# Refining a minibinder against a Bacillota ubiquitin-like domain-containing protein

Target sequence: MILVDVEVPVMGKTYDVQIDETVPVKEIAGQIRDMICLQEQCGILGGQENLTLWDVQRQQCLMGEHTAKEYEITTGTRLMLV

Starting binder: QRELLKKALKETEKRAERFQRDTEEAVKRMKKVVEKVEDEEEKKEAKEELQKGIKSIKATQDYFDELIKILKELLQ

A model of the two together, with the target as the first chain:
């Protein structure tokens, strides 16, 4: 488990999220979506099945079938969910 | 009441404006990431992710456009 900052431009906010770095990125994106929808009590992201994760600082597009650990994502990493 | 609808329309327009600015910046950032990918096969995959992100943004933009349209029609 690591703690990352997730920018979500659709929501105009950044969230601190605890993630399992050994889980595929596509599952991480879905877990972040679900947490945001619950926290904000809104459904604006709820129907989005193909959200993408990006590490802008390291210039990396995170492919859904790989894990966050494979991309060297650690506590304090800043990600963007789109 | 009509005043509640006017308030809802104004709030929705402000949210749509912020959404547009934030997501336009996000698209620029994603494009820079794709541009810097060196491996051609990885770059192709990153371009596909970029298109997924753009499609998701467009779906949300359509939601705001439709809501604004409905609110304006109710205020006619």
């Amino acid at each position: 488990m690591i703690l990352v900052d997730v920018e979500v431009p659709v929501m105009g906010k950044t969230y601190d999220v605890q993630i399992d770095e050994t889980v595929p990125v596509k599952e991480i994106a879905g877990q972040i979506r679900d947490m945001i929808c619950l926290q904000e009590q809104c459904g604006i992201l709820g129907g989005q099945e193909n959200l993408t994760l990006w590490d802008v600082q390291r210039q990396q597009c995170l492919m859904g079938e790989h894990t966050a650990k494979e991309y060297e994502i650690t506590t304090g990493t800043r990600l963007m969910l789109v | 009441q009509r005043e509640l609808l006017k308030k809802a329309l104004k709030e929705t327009e402000k949210r749509a404006e912020r959404f547009q600015r934030d997501t336009e910046e996000a698209v620029k950032r994603m494009k820079k990431v794709v541009e810097k990918v060196e491996d051609e096969e990885e770059k192709k995959e990153a371009k596909e992710e970029l298109q997924k992100g753009i499609k998701s943004i467009k779906a949300t933009q359509d939601y705001f456009d439709e809501l604004i349209k409905i609110l304006k029609e109710l205020l006619q």

All structures and binding effects here were predicted from computer models, not measured.

## 1. Positions 29 and 42

Changing binder arginine 29 to serine and glutamate 42 to methionine had a strongly unfavorable predicted effect on binding. In the starting design, the first incumbent, Arg29 on helix 1 formed a salt bridge with target Glu7 and lay against Val56 and Met80. Serine is probably too short for either role. Glu42 on helix 2 had no stable contact, and the variant could not be placed reliably.

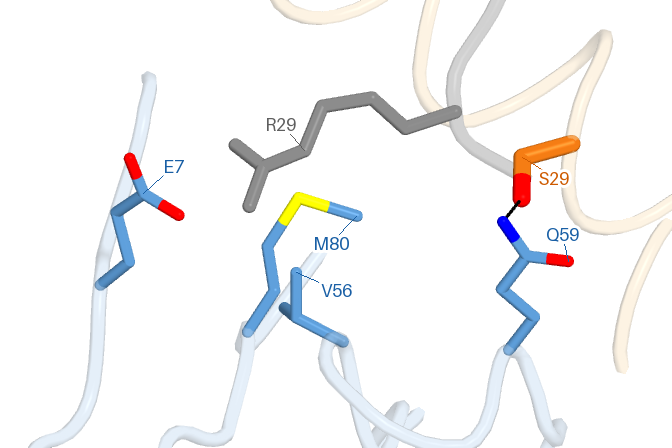
Arginine 29 to serine near target Glu7, Val56 and Met80, with the old side chain gray, the new one orange and target residues blue. Only one of the repeated predictions is pictured each time, with dashes for its possible hydrogen bonds; a bond that most other predictions lack is treated as absent in the text.

## 2. Positions 19 and 26

Set against the incumbent, the variant changing phenylalanine 19 to leucine and alanine 26 to phenylalanine was predicted to be far inferior. On helix 1, Phe19 had touched target Val10, while Ala26 nestled against Pro9 and Met80. A rigid ring may not fit that space, though the modelled binding arrangement was too uncertain to tell.

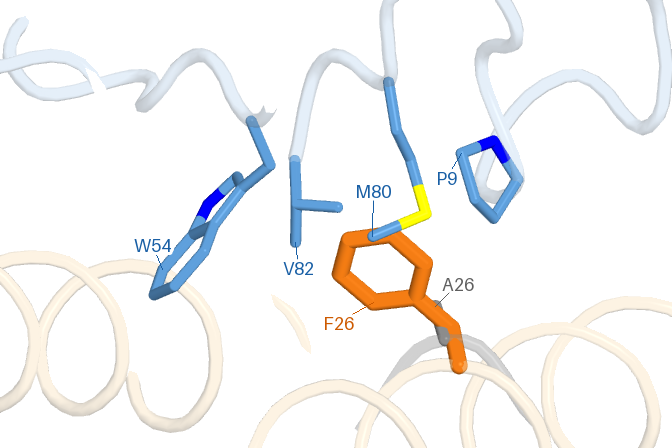
Alanine 26 to phenylalanine, overlaid on the earlier design's pose, near target Pro9 and Met80.

## 3. Positions 15 and 19

With arginine 15 changed to glutamine and phenylalanine 19 to alanine, the binder seemed in the model to bind more strongly than the incumbent. Neither residue at position 15 held a lasting contact. Ala19 still reached target Val10, suggesting that a methyl group sufficed there. Both changes were carried forward.

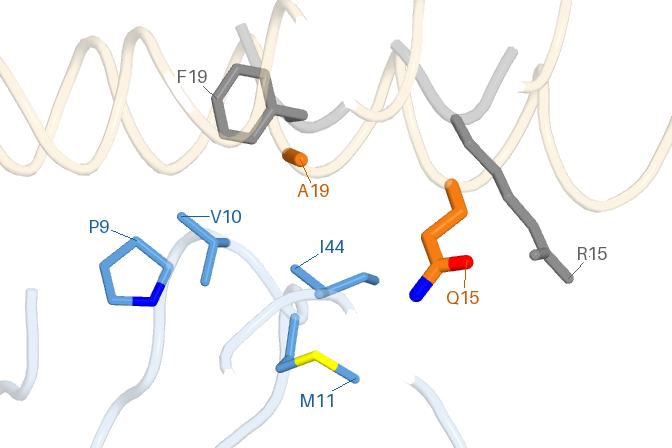
Phenylalanine 19 to alanine and arginine 15 to glutamine, near target Val10 and Met11.

## 4. Positions 23 and 56

Changing threonine 23 to tyrosine and serine 56 to threonine greatly weakened the predicted interaction. Tyr23 kept the contacts with target Pro9 and Val10, but its bulk may have displaced binder Ala19, which lost Val10. On helix 2, Thr56 traded serine's hydrogen bond to target Gln48 for contact with Val82.

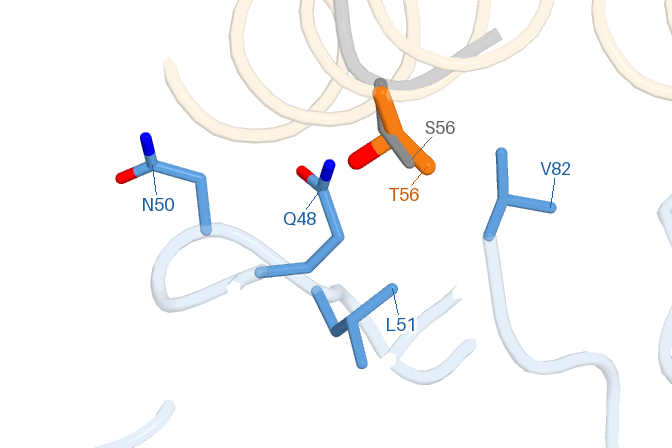
Serine 56 to threonine, near target Gln48 and Val82.

## 5. Positions 30 and 63

The binder bearing methionine 30 to valine and tyrosine 63 to leucine was predicted to underperform the incumbent badly. Met30 had spanned target Trp54 and Val82, whereas valine reached only Trp54. Tyr63 had covered target loop residues Gly43 and Ile44, whereas leucine merely grazed Ile44. Binder Leu50 gained contact with Trp54, apparently too little compensation.

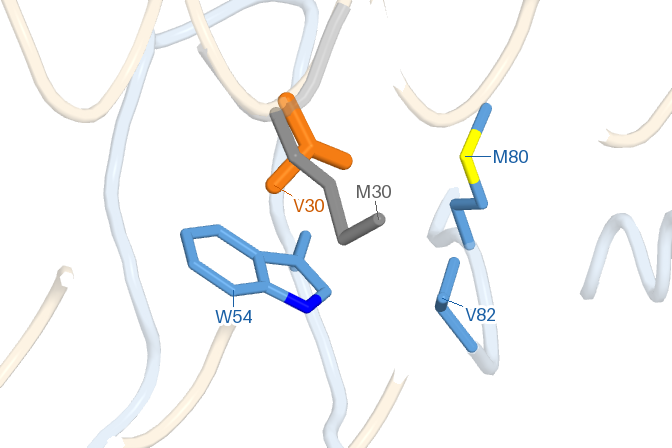
Methionine 30 to valine, near target Trp54 and Val82.

## 6. Positions 19 and 64

For alanine 19 to lysine with phenylalanine 64 to tryptophan, the computed effect on binding was unfavorable. Lys19 added target Met11 to the Val10 contact, but brought a charge beside nonpolar side chains. Phe64 had rested on target Ile44, while the larger tryptophan only brushed Ile44 and Val10, suggesting a poorer fit.

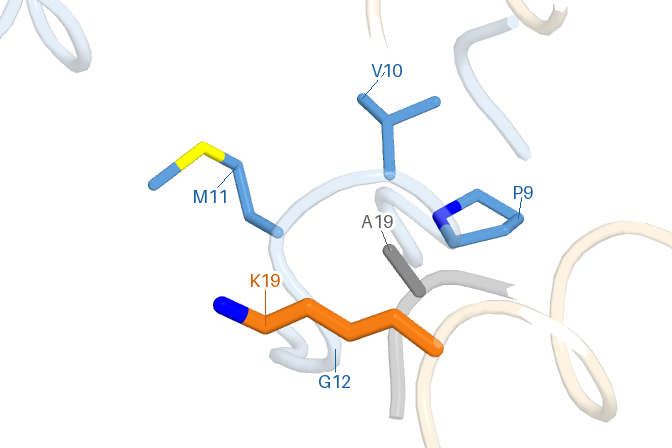
Alanine 19 to lysine, near target Val10 and Met11.

## 7. Positions 19 and 26

Pairing alanine 19 to lysine with alanine 26 to serine gave predicted binding far inferior to the incumbent's. Lys19 still met target Val10, and Ser26 still met Pro9 and Met80, so the contacts did not explain the drop. Burying a hydroxyl without a hydrogen-bond partner is one possible cost.

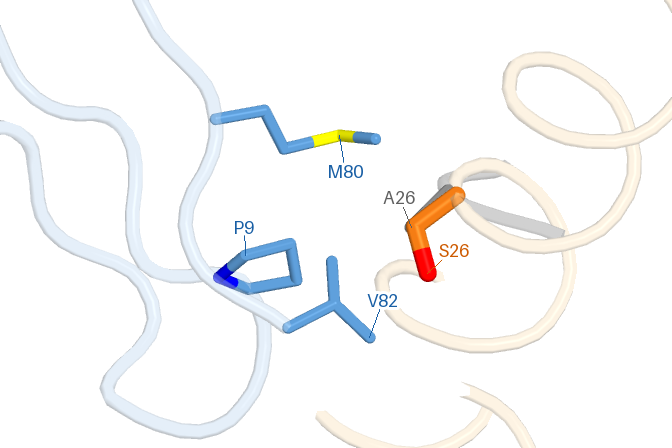
Alanine 26 to serine, near target Pro9 and Met80.

## 8. Positions 45 and 60

The variant changing glutamate 45 to tyrosine and threonine 60 to alanine appeared to bind more tightly than the incumbent in the model. On helix 2, Glu45 had touched only target Met63. Tyrosine lay across Cys61 and Met63 and hydrogen-bonded to the Gly64 backbone, plausibly using both ring and hydroxyl. Ala60 retained contact with target Val10.

Elsewhere, binder Gln15 gained a hydrogen bond to the target Met11 backbone, while Arg29 lost target Val56 and Met80, and binder Val34 lost Trp54. This variant became the incumbent.

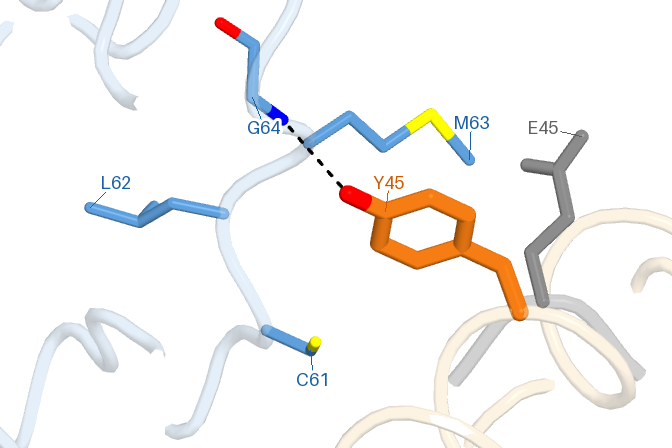
Glutamate 45 to tyrosine, near target Cys61, Met63 and Gly64.

## 9. Positions 19 and 50

Changing alanine 19 to methionine and leucine 50 to isoleucine weakened the modelled interaction. Ile50 met target Trp54 more fully than leucine had. Met19, however, added nothing beyond target Val10, and binder Gln15 lost its hydrogen bond to Met11. A longer side chain at 19 may have disturbed that neighboring helical turn.

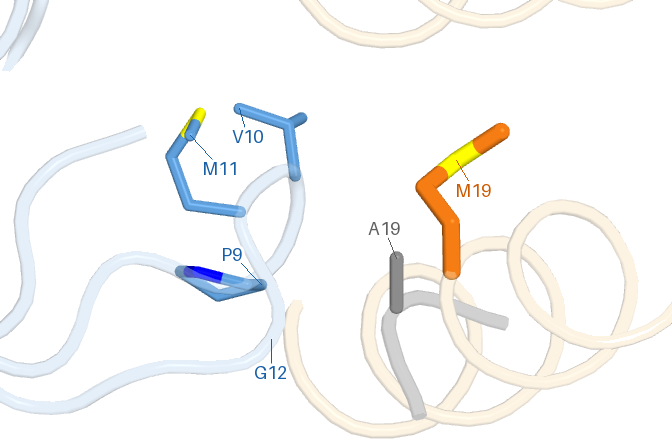
Alanine 19 to methionine, near target Val10 and Met11.

## 10. Positions 46 and 52

With alanine 46 changed to phenylalanine and lysine 52 to methionine, predicted binding fell far short of the incumbent's. Phe46 extended from target Cys61 to Leu62 and Met63, but may have crowded its neighbors: binder Tyr45 lost Cys61 and Glu49 lost Trp54. Lys52 had lain against target Asn50 and Thr52, while methionine only skimmed Asn50.

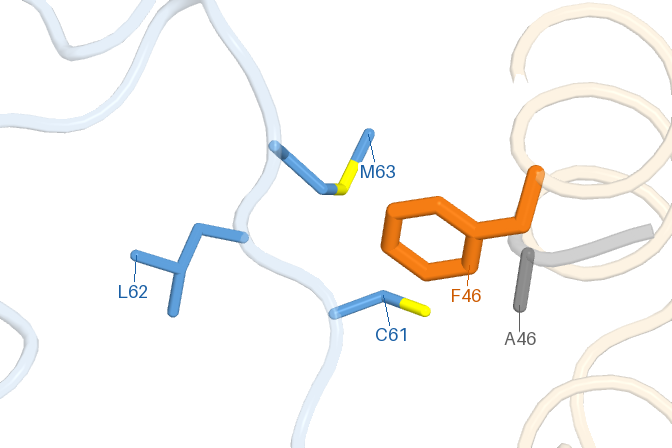
Alanine 46 to phenylalanine, near target Cys61, Leu62 and Met63.

## 11. Positions 45 and 57

The predicted effect of tyrosine 45 to phenylalanine with isoleucine 57 to tryptophan was highly unfavorable. Phe45 kept target Cys61 and Met63 and added Thr52, but lacked the hydroxyl to bond with Gly64. Trp57 reached beyond target Val82 to Val10, which binder Ala19 then lost. The missing bond, the added bulk or both could have been responsible.

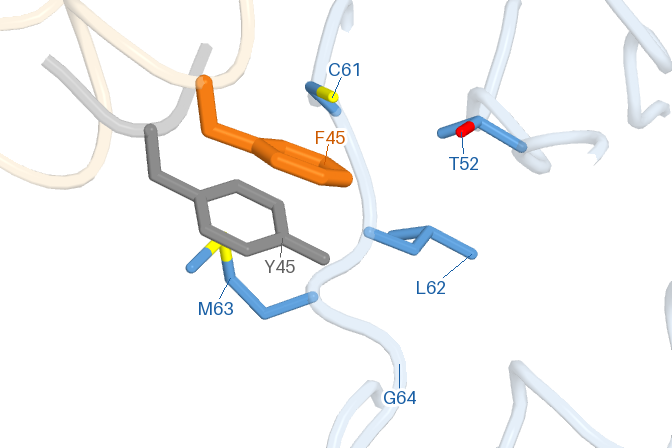
Tyrosine 45 to phenylalanine, near target Thr52, Cys61, Met63 and Gly64.

## 12. Positions 30 and 45

Compared with the incumbent, methionine 30 to lysine with tyrosine 45 to arginine gave much poorer computed binding. No dependable arrangement of the complex emerged. Both changes put positive charge where uncharged side chains had covered largely nonpolar target surface, at Trp54 and Val82 and at Cys61 and Met63. Shedding water from those charges would probably be costly.

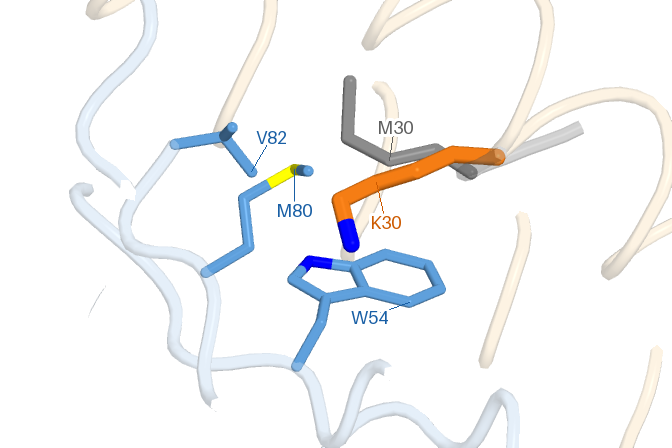
Methionine 30 to lysine, near target Trp54 and Val82.

## 13. Positions 29 and 49

Changing arginine 29 to glutamate and glutamate 49 to isoleucine seemed, by prediction, to make binding much weaker. Glu29 touched target Val56 but gave up the salt bridge to Glu7, which it might instead repel. Ile49 preserved contact with target Thr52, Trp54 and Cys61. Nearby, however, binder Tyr45 lost its hydrogen bond, Ala46 lost Cys61 and Lys52 lost Thr52.

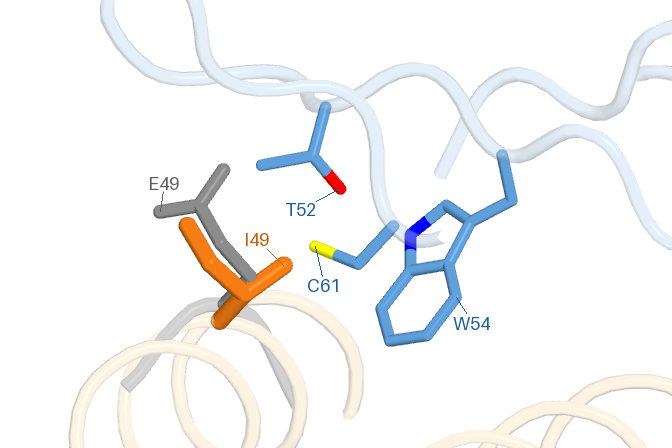
Glutamate 49 to isoleucine, near target Thr52, Trp54 and Cys61.

## 14. Positions 29 and 56

Together, arginine 29 to leucine and serine 56 to asparagine strengthened the predicted interaction. Arg29 had paired with target Glu7 but also sat near the like charge of target Arg78. Leucine dropped both interactions and settled against Val56, Gln59 and Met80, suggesting that nonpolar contact could replace the salt bridge.

Ser56 by now made only glancing contacts. Asn56 fitted against target Gln48 and Val82, and hydrogen-bonded through its own backbone to Gln48 and also to the Asn50 backbone. Binder Lys32 gained target Gln59. Both changes were kept, their separate contributions unknown.

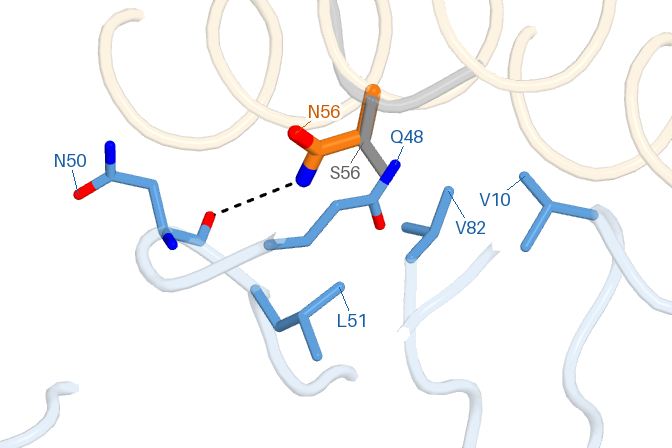
Serine 56 to asparagine, near target Gln48, Asn50 and Val82.

## 15. Positions 26 and 49

The binder bearing alanine 26 to lysine and glutamate 49 to arginine performed about like the incumbent in the model. Lys26 kept target Pro9 and Met80 and formed a salt bridge with Glu7, though close to Arg78. Arg49 hydrogen-bonded to target Thr52 and the Asn50 backbone but left Trp54, and binder Leu29 lost Met80. Gains and losses may have cancelled, and the incumbent stayed.

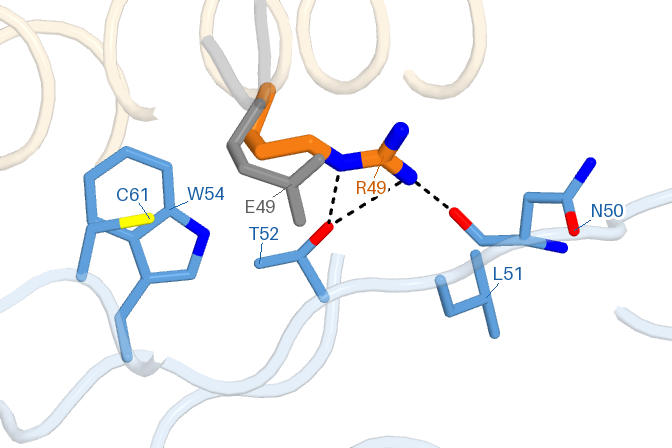
Glutamate 49 to arginine, near target Asn50, Thr52 and Trp54.

## 16. Positions 52 and 63

Lysine 52 to threonine with tyrosine 63 to asparagine had essentially no predicted effect on binding. Binder Thr52 preserved the contacts with target Asn50 and Thr52. Asn63 stayed against target Gly43 and Ile44 and hydrogen-bonded to their backbones and that of Gly46, perhaps making up for the lost ring. Binder Asn56 lost its bond to Gln48. Neither change was adopted.

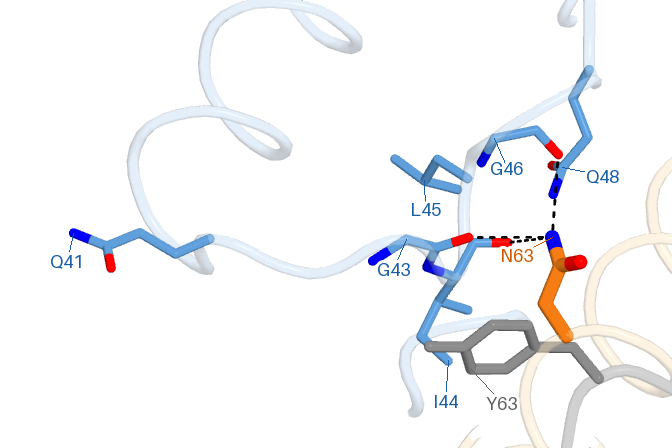
Tyrosine 63 to asparagine, near target Gly43, Ile44 and Gly46.

## 17. Positions 52 and 57

Against the incumbent, the variant changing lysine 52 to asparagine and isoleucine 57 to glycine was computed to bind less well. Binder Asn52 no longer engaged the target. Gly57 gave up target Val82 and scarcely reached Val10, and glycine also tends to destabilize helices. Binder Thr23 lost target Pro9 and Val10, suggesting a wider shift.

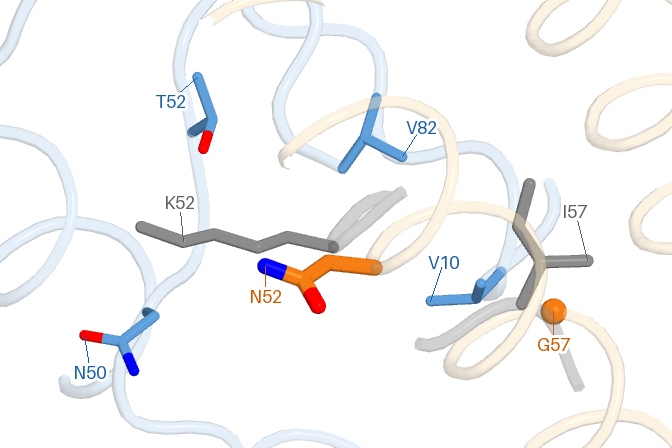
Lysine 52 to asparagine and isoleucine 57 to glycine, near target Asn50, Thr52 and Val82.

## 18. Positions 15 and 49

With glutamine 15 changed to asparagine and glutamate 49 to phenylalanine, modelled binding appeared weaker than the incumbent's. Asn15, one methylene shorter, lost the hydrogen bond to the target Met11 backbone. Phe49 added target Leu62 to its contacts but may have crowded the site: binder Val33 and Tyr45 lost Cys61, and Tyr45 lost its bond to Gly64.

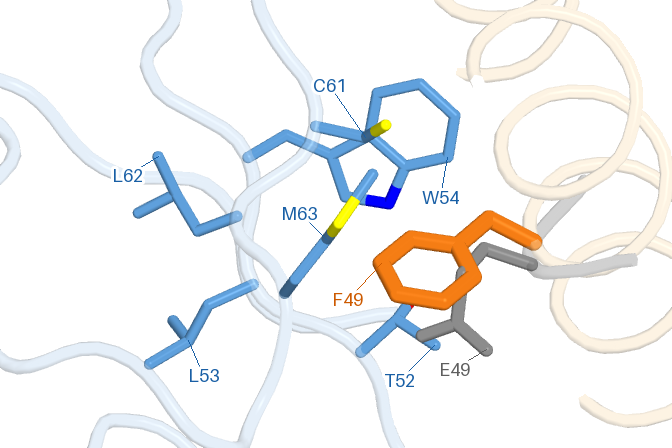
Glutamate 49 to phenylalanine, near target Trp54, Cys61 and Leu62.

## What the predictions favor

Variant 14 was the best overall, with a confidently modelled interface and far better predicted binding than the start. It carried Gln15, Ala19, Leu29, Tyr45, Asn56 and Ala60.

Final binder: QRELLKKALKETEKQAERAQRDTEEAVKLMKKVVEKVEDEEEKKYAKEELQKGIKNIKAAQDYFDELIKILKELLQ

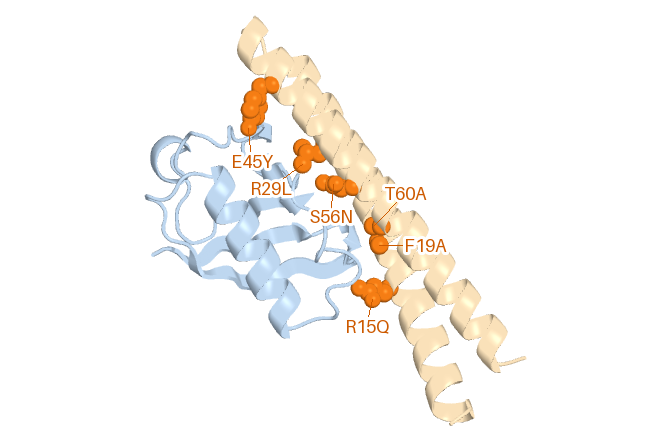
The final complex, with the target pale blue, the binder pale orange and side chains that differ from the start as orange spheres.

Because changes came in pairs, preferences at single positions are inferences. The predictions favored nonpolar cover from binder Leu29 over target Val56 and Met80, Met30 and Val33 over Trp54, Ile57 over Val82, and Phe64 over Ile44. They favored compact binder residues at 19, 23 and 60 beside target Val10, and at 46 beside Cys61. Alanine suited position 26, although lysine reaching target Glu7 was tolerated.

Polar groups seemed most useful where they reached target backbone: binder Gln15 to Met11, Tyr45 to Gly64, and Asn56 to Asn50. The models also accepted glutamate or arginine at binder position 49, lysine or threonine at 52, and tyrosine or asparagine at 63.

They argued against new aromatic bulk at binder positions 23, 26, 46 and 57, nonpolar replacements at 49, serine or glutamate at 29, and shortening or charging Met30. Added contacts were a poor guide when neighboring residues lost theirs.